Interviewer: The target is a helicase associated domain-containing protein from Streptomyces erythrochromogenes: MNGRKRHLPRPPGETPAERRAALWDRNLGIAARYAAEHGHLHVPTGCIAEGLRLDAWLYRQRRAWRNGQLTPRQQAALTELGVAVEAPSASMQVPAAGDPG

The starting nanobody, numbered sequentially, is: QVQLVESGGSLVQPGGSLRLSCAASGRTVSTGTFGWFRQAPGKEREFVAAIISIGDRTNYADSAKGRFTLSRDNTKNTVYLQMNSLKPDDTAVYYCAAMRKLVNFRDEESYDYWGQGTQVTVSS

Backbone model:
């Protein structure tokens, strides 16, 4: 009996979309652990954390955000970790004034 | 608007325990980063511990590791610092702080909101 059962591609009933979300959440967890250890998410170029090129993953999240490819849940999670996106706040939405009321 | 109120500071003997509370209002504790700092007489305020919202992950200053535990209770909108094995060097005013977005939780200038502080005194 080899490892076939251990590497089944997904649990019964899991859709491909659910699998992609679970993988995204796994990578977010790696970023959160990095932030908790270092105090910030200023990841150096080439950084590998828990087997993930964390610098590359964060770059892809910023790009996906700019391209409208992240869900509101994903955007909120990245915001909690201080991930900055250059998207202009005035062009597509009225941001909080930056002045907490 | 956002207010943080610390409580639980007291006089305790070496080896004793205390739990500090930081009750928040004007924002939830379920999101964002919360930290504890302390300032002993005549010294600079220093980082003690922080908790980030994603996974409730914590970090501790070397002086606190193994003795202090930071947690949050979303139902009471409160952050706790459990302090065990207290030493005279832990004597300080303890401050709760919060930041809107993670910048650097060890850097006191990254925090947007501060409590008034609660006195902890450890003496025989």
């Amino acid at each position: 009996m080899n490892g076939r059962k251990r590497h089944l591609p997904r649990p019964p009933g899991e859709t491909p979309a659910e699998r992609r979300a679970a993988l995204w959440d796994r990578n977010l967890g790696i970023a959160a652990r990095y932030a908790a250890e270092h105090g910030h998410l200023h990841v150096p170029t080439g950084c590998i954390a828990e087997g993930l090129r964390l610098d590359a993953w964060l770059y892809r999240q910023r790009r996906a955000w700019r391209n409208g490819q992240l869900t509101p849940r994903q955007q909120a999670a990245l915001t909690e970790l201080g991930v900055a996106v250059e998207a202009p706040s005035a062009s597509m939405q009225v941001p909080a004034a930056g002045d907490p009321g | 608007q956002v207010q943080l109120v610390e409580s639980g500071g007291s006089l305790v003997q070496p080896g004793g325990s205390l739990r500090l509370s930081c009750a928040a209002s004007g924002r939830t504790v379920s999101t964002g980063t919360f930290g504890w700092f302390r300032q002993a007489p005549g010294k600079e305020r220093e980082f003690v511990a922080a908790i980030i919202s994603i996974g409730d992950r914590t970090n501790y200053a070397d002086s606190a590791k193994g003795r202090f535990t930071l947690s949050r209770d979303n139902t009471k909108n409160t952050v706790y610092l459990q302090m065990n094995s207290l030493k005279p060097d832990d004597t300080a005013v303890y401050y709760c702080a919060a930041m809107r977005k993670l910048v650097n939780f060890r850097d006191e200038e990254s925090y947007d909101y501060w409590g008034q502080g609660t006195q902890v005194t450890v003496s025989s």

Designer: All structures and outcomes here are unverified predictions from a structural model, not measurements.

Interviewer: The binder's F105, in CDR3, rests against target A36 and G39. How do you rate F105L?

Designer: Neutral, most likely. Leucine keeps the packing and a backbone hydrogen bond with G39, though it loses A36, and binder R57 leaves target A32. An aromatic ring seems dispensable here. The starting design remains the parent.

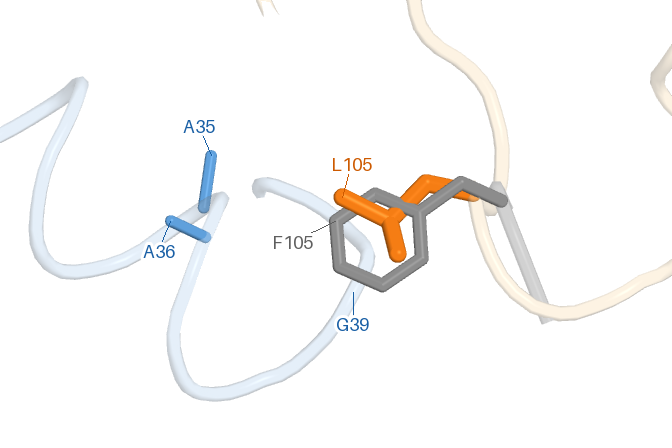
F105L near target A35, A36 and G39, with the old side chain gray, the new one orange and target residues blue. In every panel, a dashed line is a polar contact in that particular model; only those that persist from model to model count as bonds in the text.

Interviewer: Does F105Q, at that same contact, do anything together with R100V, where the arginine has no steady target partner?

Designer: Yes, the pair is predicted to weaken binding greatly, and no reliable pose emerges. Polar glutamine may suit the small, nonpolar patch poorly, but either substitution could be responsible.

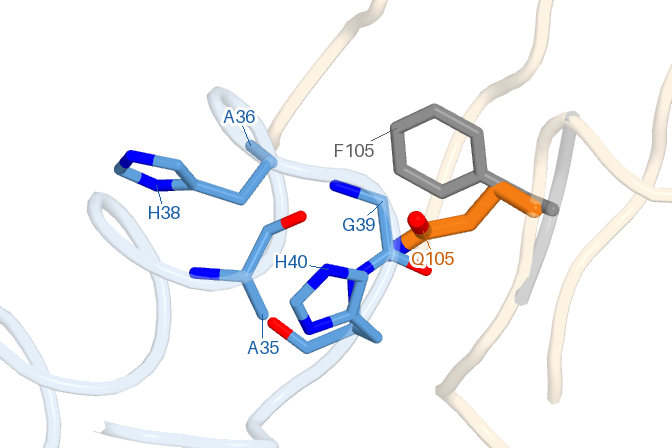
F105Q, overlaid on the parent's pose, near target A36, G39 and H40.

Interviewer: Suppose F105Y were introduced over A36 and G39, along with Y113T at a position with no stable target contact. What would happen?

Designer: Binding would probably weaken. Tyrosine keeps the old contacts and adds a hydrogen bond to the target's A36 backbone, while T113 makes no steady contact. Those contacts don't explain the decline.

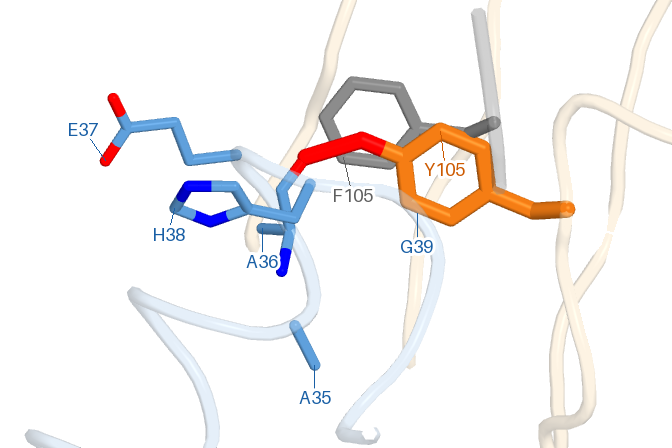
F105Y near target A36, E37 and G39.

Interviewer: In CDR2, I54 nestles among target L28, A32, A77, E80 and L81. Where does I54M stand against the parent?

Designer: Far behind in predicted binding, without a dependable pose. This largely hydrophobic pocket probably fits compact, branched isoleucine better than longer, more flexible methionine.

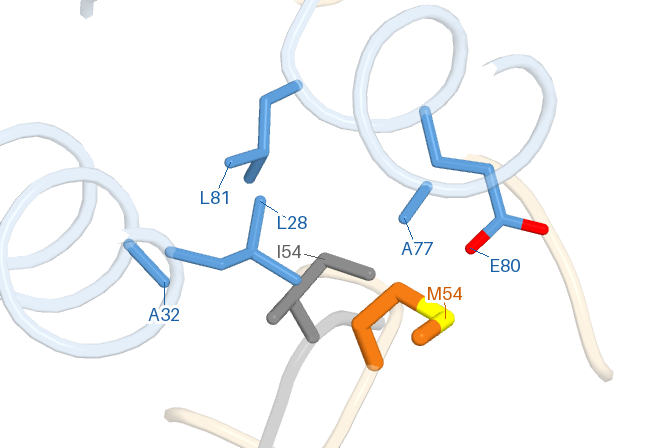
I54M among target L28, A32, A77, E80 and L81.

Interviewer: The binder's G32, in CDR1, hydrogen-bonds through its backbone to target E80, and N104 grazes target G39 and H40. Rate G32S with N104H.

Designer: Very harmful, most likely, and the model cannot place the binder with confidence. Serine might disturb a backbone shape that glycine allows, or histidine might crowd the target loop. This candidate can't separate them.

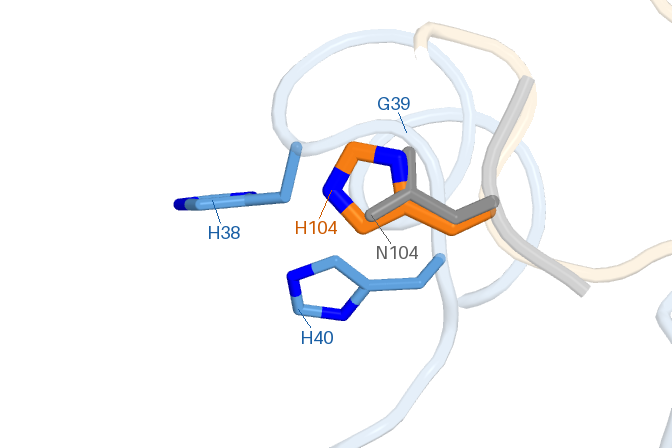
N104H, overlaid on the parent's pose, near target H38, G39 and H40.

Interviewer: Back at the phenylalanine on A36 and G39, does F105Y do anything by itself?

Designer: Yes, it sharply weakens predicted binding, leaving no trustworthy pose. Tyrosine therefore needs no help from Y113T to do damage. Its hydroxyl may be awkward to accommodate against the end of the target helix.

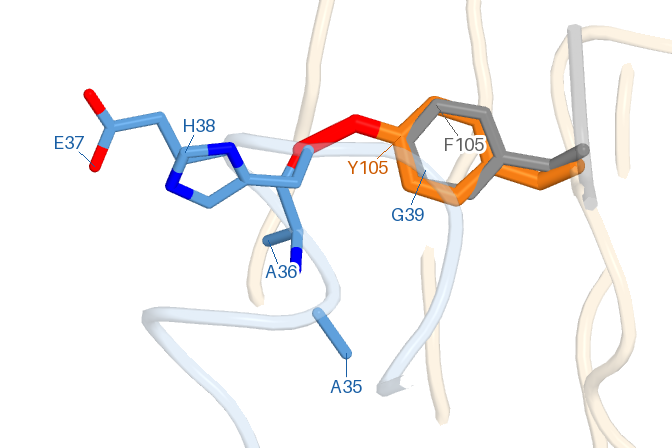
F105Y beside target A35, A36 and G39.

Interviewer: The binder's R106 hydrogen-bonds to the backbone of target E37 and H38. Suppose R106Y came with F105L at the neighboring contact?

Designer: Probably little change at all. L105 keeps the contacts with A36 and G39, while Y106 bonds to the E37 backbone and lies against H38 and G39. Binder I52 shifts from target A32 to A35, and N59 settles against A36. Ring packing may offset the lost hydrogen bond, but the parent stays.

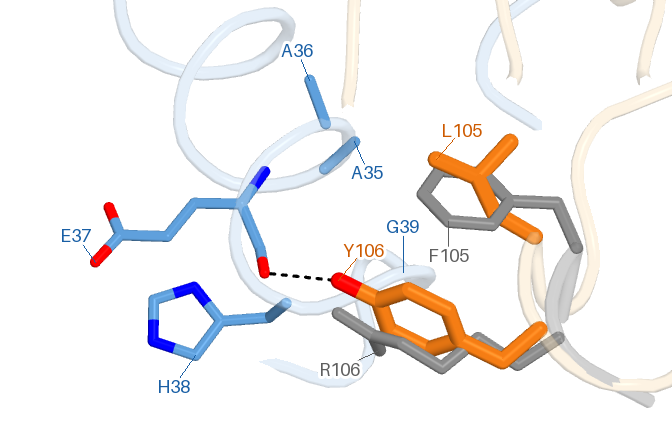
F105L and R106Y near target A36, E37, H38 and G39.

Interviewer: The binder's R57 lies against target A32, R33 and A36, close to R33's positive charge. Where does R57D stand?

Designer: Far behind, by prediction, with no convincing pose. An opposite charge looks attractive on paper, but short, charged aspartate probably cannot replace arginine's packing over the alanines.

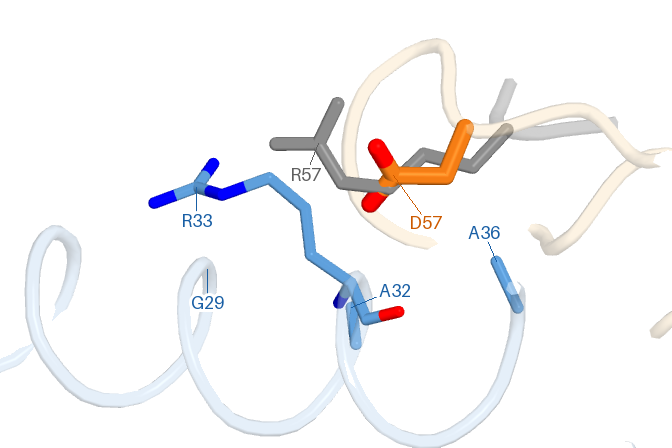
R57D near target A32, R33 and A36.

Interviewer: The binder's S53 hydrogen-bonds to target E80, and L102 leans on target L81. Rate S53K with L102M.

Designer: Very harmful, most likely, as no well-defined complex is predicted. Lysine may be too long for serine's close bond to E80, or methionine may fit L81 poorly. Neither is tested alone.

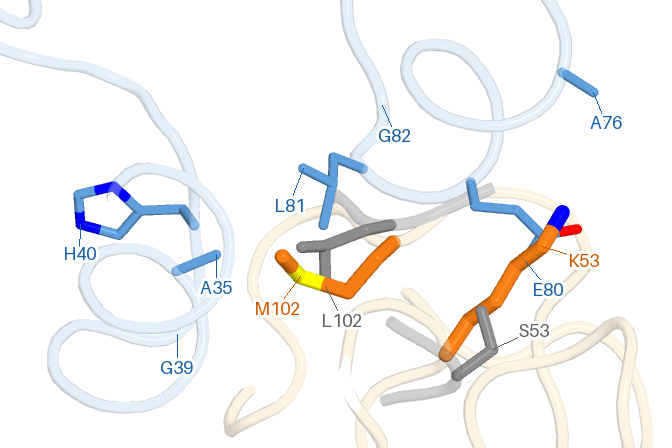
S53K and L102M, overlaid on the parent's pose, near target H40, E80 and L81.

Interviewer: Returning to the arginine over A32, R33 and A36, does R57P do anything?

Designer: Yes, it strengthens predicted binding, and this candidate becomes the parent. Proline keeps that packing without placing a positive charge beside R33. Binder I52 moves from target A32 to A35, and L102 gains target H40. Since aspartate also removes the repulsion yet fares badly, proline's nonpolar ring or stiffened backbone probably matters.

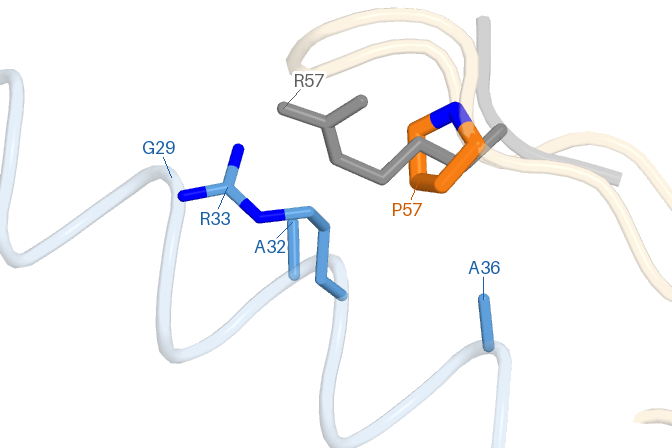
R57P against target A32, R33 and A36.

Interviewer: The binder's I52 now sits on target A35 and A36. Suppose I52W were introduced?

Designer: Binding would probably weaken a great deal, and the pose becomes uncertain. Alanines let the binder approach the helix closely, which likely leaves no room for tryptophan.

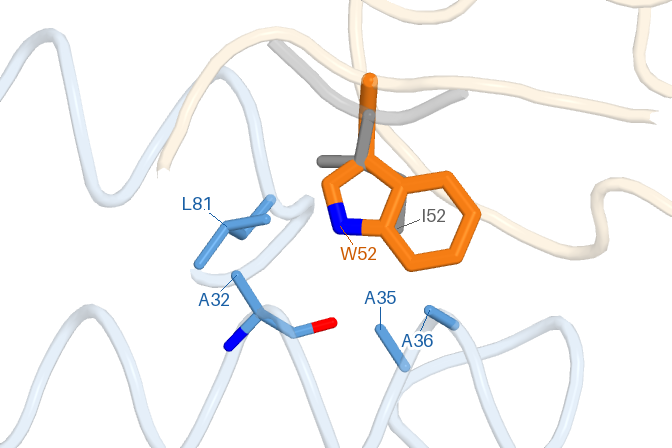
I52W, overlaid on the parent's pose, near target A32, A35, A36 and L81.

Interviewer: In CDR3, R100 now just brushes target E80, and K101 rests on target T79. Where does R100P with K101R stand?

Designer: Ahead in predicted binding, so both are carried forward. P100 still only brushes E80, while R101 keeps T79 and reaches target G82, packing there and hydrogen-bonding to its backbone. Arginine's reach may help, or proline may steady the loop. The credit can't be divided.

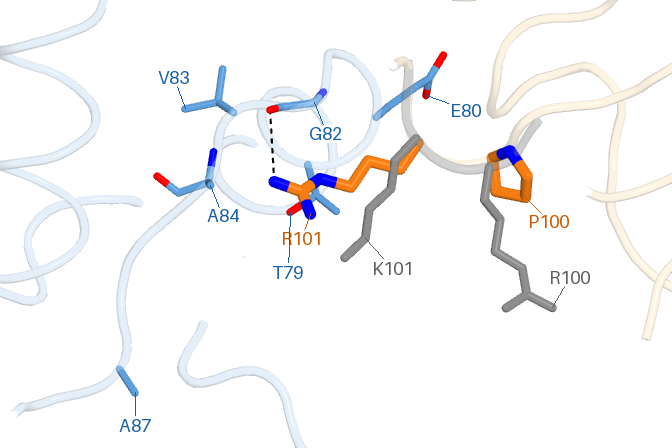
R100P and K101R near target T79, E80 and G82.

Interviewer: The parent's P57 covers target A32, R33 and A36. How do you rate P57A?

Designer: Very harmful, most likely. Alanine only skims A32 and A36 and loses R33. Being uncharged is apparently not enough, and this position seems to need proline's fuller contact, its rigidity, or both.

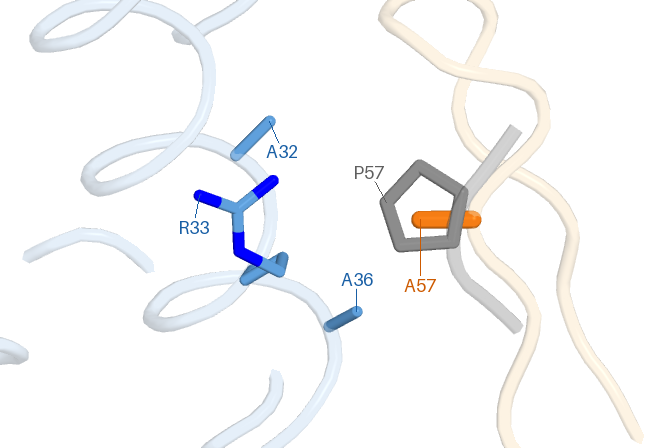
P57A near target A32, R33 and A36.

Interviewer: Does S53D, replacing the serine that bonds to target E80, do anything?

Designer: Yes, it weakens predicted binding severely, with no settled pose. Aspartate would replace a hydrogen-bond donor with a negative charge beside glutamate. Together with the lysine-containing candidate, this suggests that a small, neutral donor suits the site.

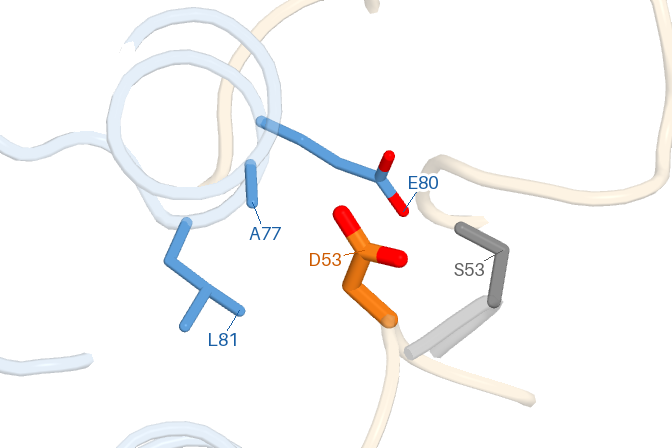
S53D, overlaid on the parent's pose, near target A77, E80 and L81.

Interviewer: Suppose G32N, at the binder's backbone bond to E80, were combined with F105Y over A36 and G39?

Designer: Binding would probably fall a long way. N32 loses steady contact, although binder T31 now touches E80. Y105 keeps its position's contacts and again bonds to the A36 backbone, but I52 loses target A35 and L102 loses target H40. Losing the E80 bond may hurt, though tyrosine alone could explain the drop.

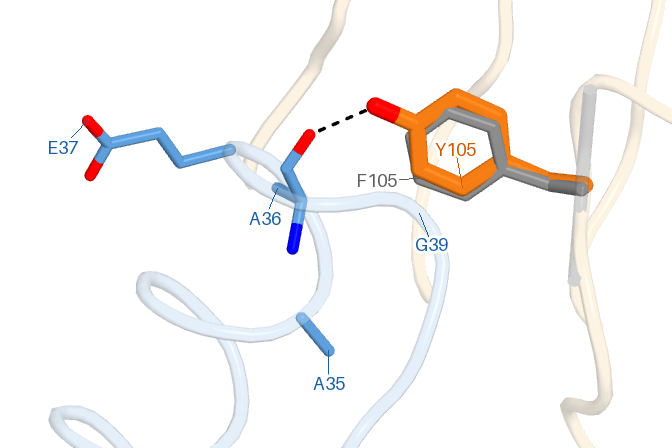
F105Y near target A35, A36, E37 and G39.

Interviewer: Where does F105Y alone stand against the current parent, whose phenylalanine still contacts A36 and G39?

Designer: Far behind again in the predictions. The packing and G39 backbone bond remain, and the bond to A36 appears, so the contacts offer no explanation. Partly burying a hydroxyl may cost more than its hydrogen bond repays.

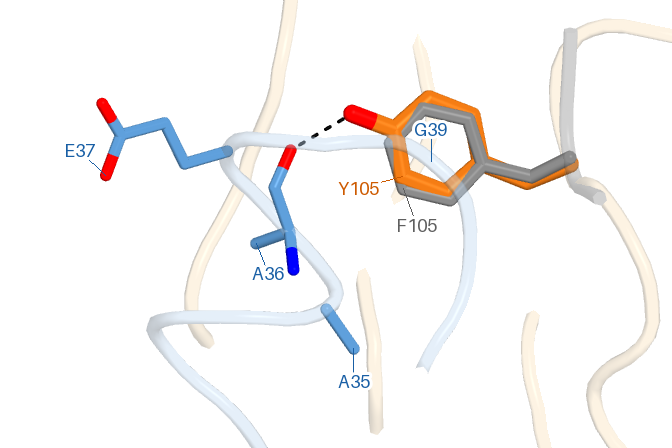
F105Y beside target A36, E37 and G39.

Interviewer: In this parent, R106 no longer has a steady target contact. Rate R106F.

Designer: Beneficial, most likely, and it is kept. Phenylalanine packs against target H38 and G39, and binder N59 gains a hydrogen bond to the target's E37 backbone. A ring probably covers this turn better than a mobile arginine. Tyrosine made similar packing without a gain, but in another parent and alongside F105L.

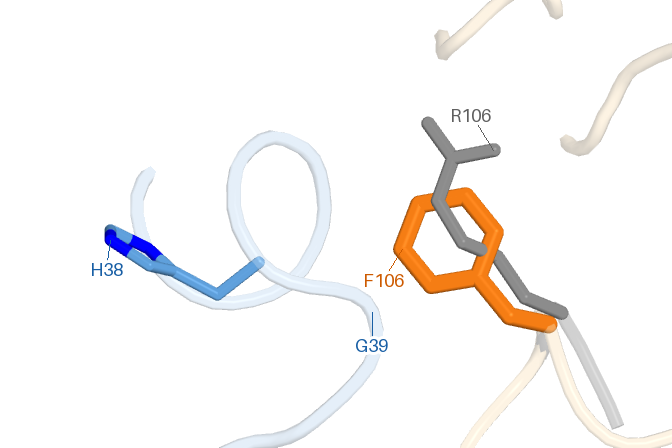
R106F against target H38 and G39.

Interviewer: Which design is best overall?

Designer: The one carrying R57P, R100P, K101R and R106F, which has a confidently modelled interface and is predicted to bind far better than the start: QVQLVESGGSLVQPGGSLRLSCAASGRTVSTGTFGWFRQAPGKEREFVAAIISIGDPTNYADSAKGRFTLSRDNTKNTVYLQMNSLKPDDTAVYYCAAMPRLVNFFDEESYDYWGQGTQVTVSS

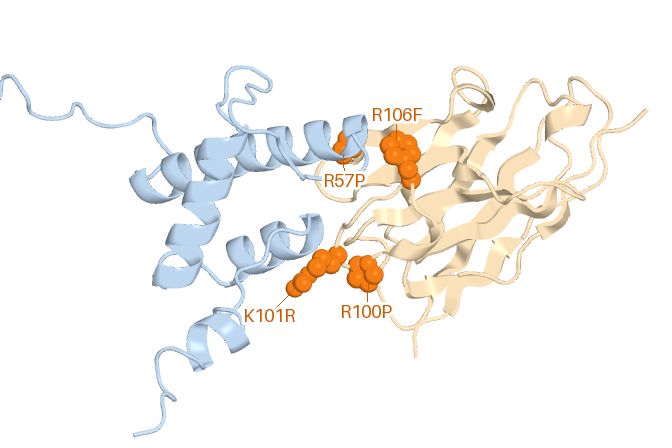
The final complex, with the target pale blue, the binder pale orange and side chains that differ from the start as orange spheres.

Interviewer: What does this target want from a binder?

Designer: The predictions favor close, mostly nonpolar packing against its helices. In CDR2, that means I54 in the pocket around target L28, A77 and L81, I52 on A35 and A36, and P57 over A32, R33 and A36. Target E80 takes hydrogen bonds from binder S53 and the backbones of G32 and L102, while N59 bonds to the target backbone at A36 and E37.

In CDR3, they favor R101 on target T79 and G82, paired with P100, and L102 against H40 and L81, with N104 also touching H40. Position 105 suits phenylalanine, or leucine in the starting design, with its backbone bonded to G39. Phenylalanine at 106 covers H38 and G39.

They argue against tryptophan at binder position 52, aspartate at 53, methionine at 54, aspartate or alanine at 57, and tyrosine at 105. Replacing G32 also looks risky, though it is only tried in pairs. On this surface, a close fit appears to matter more than an extra hydrogen bond or a complementary charge.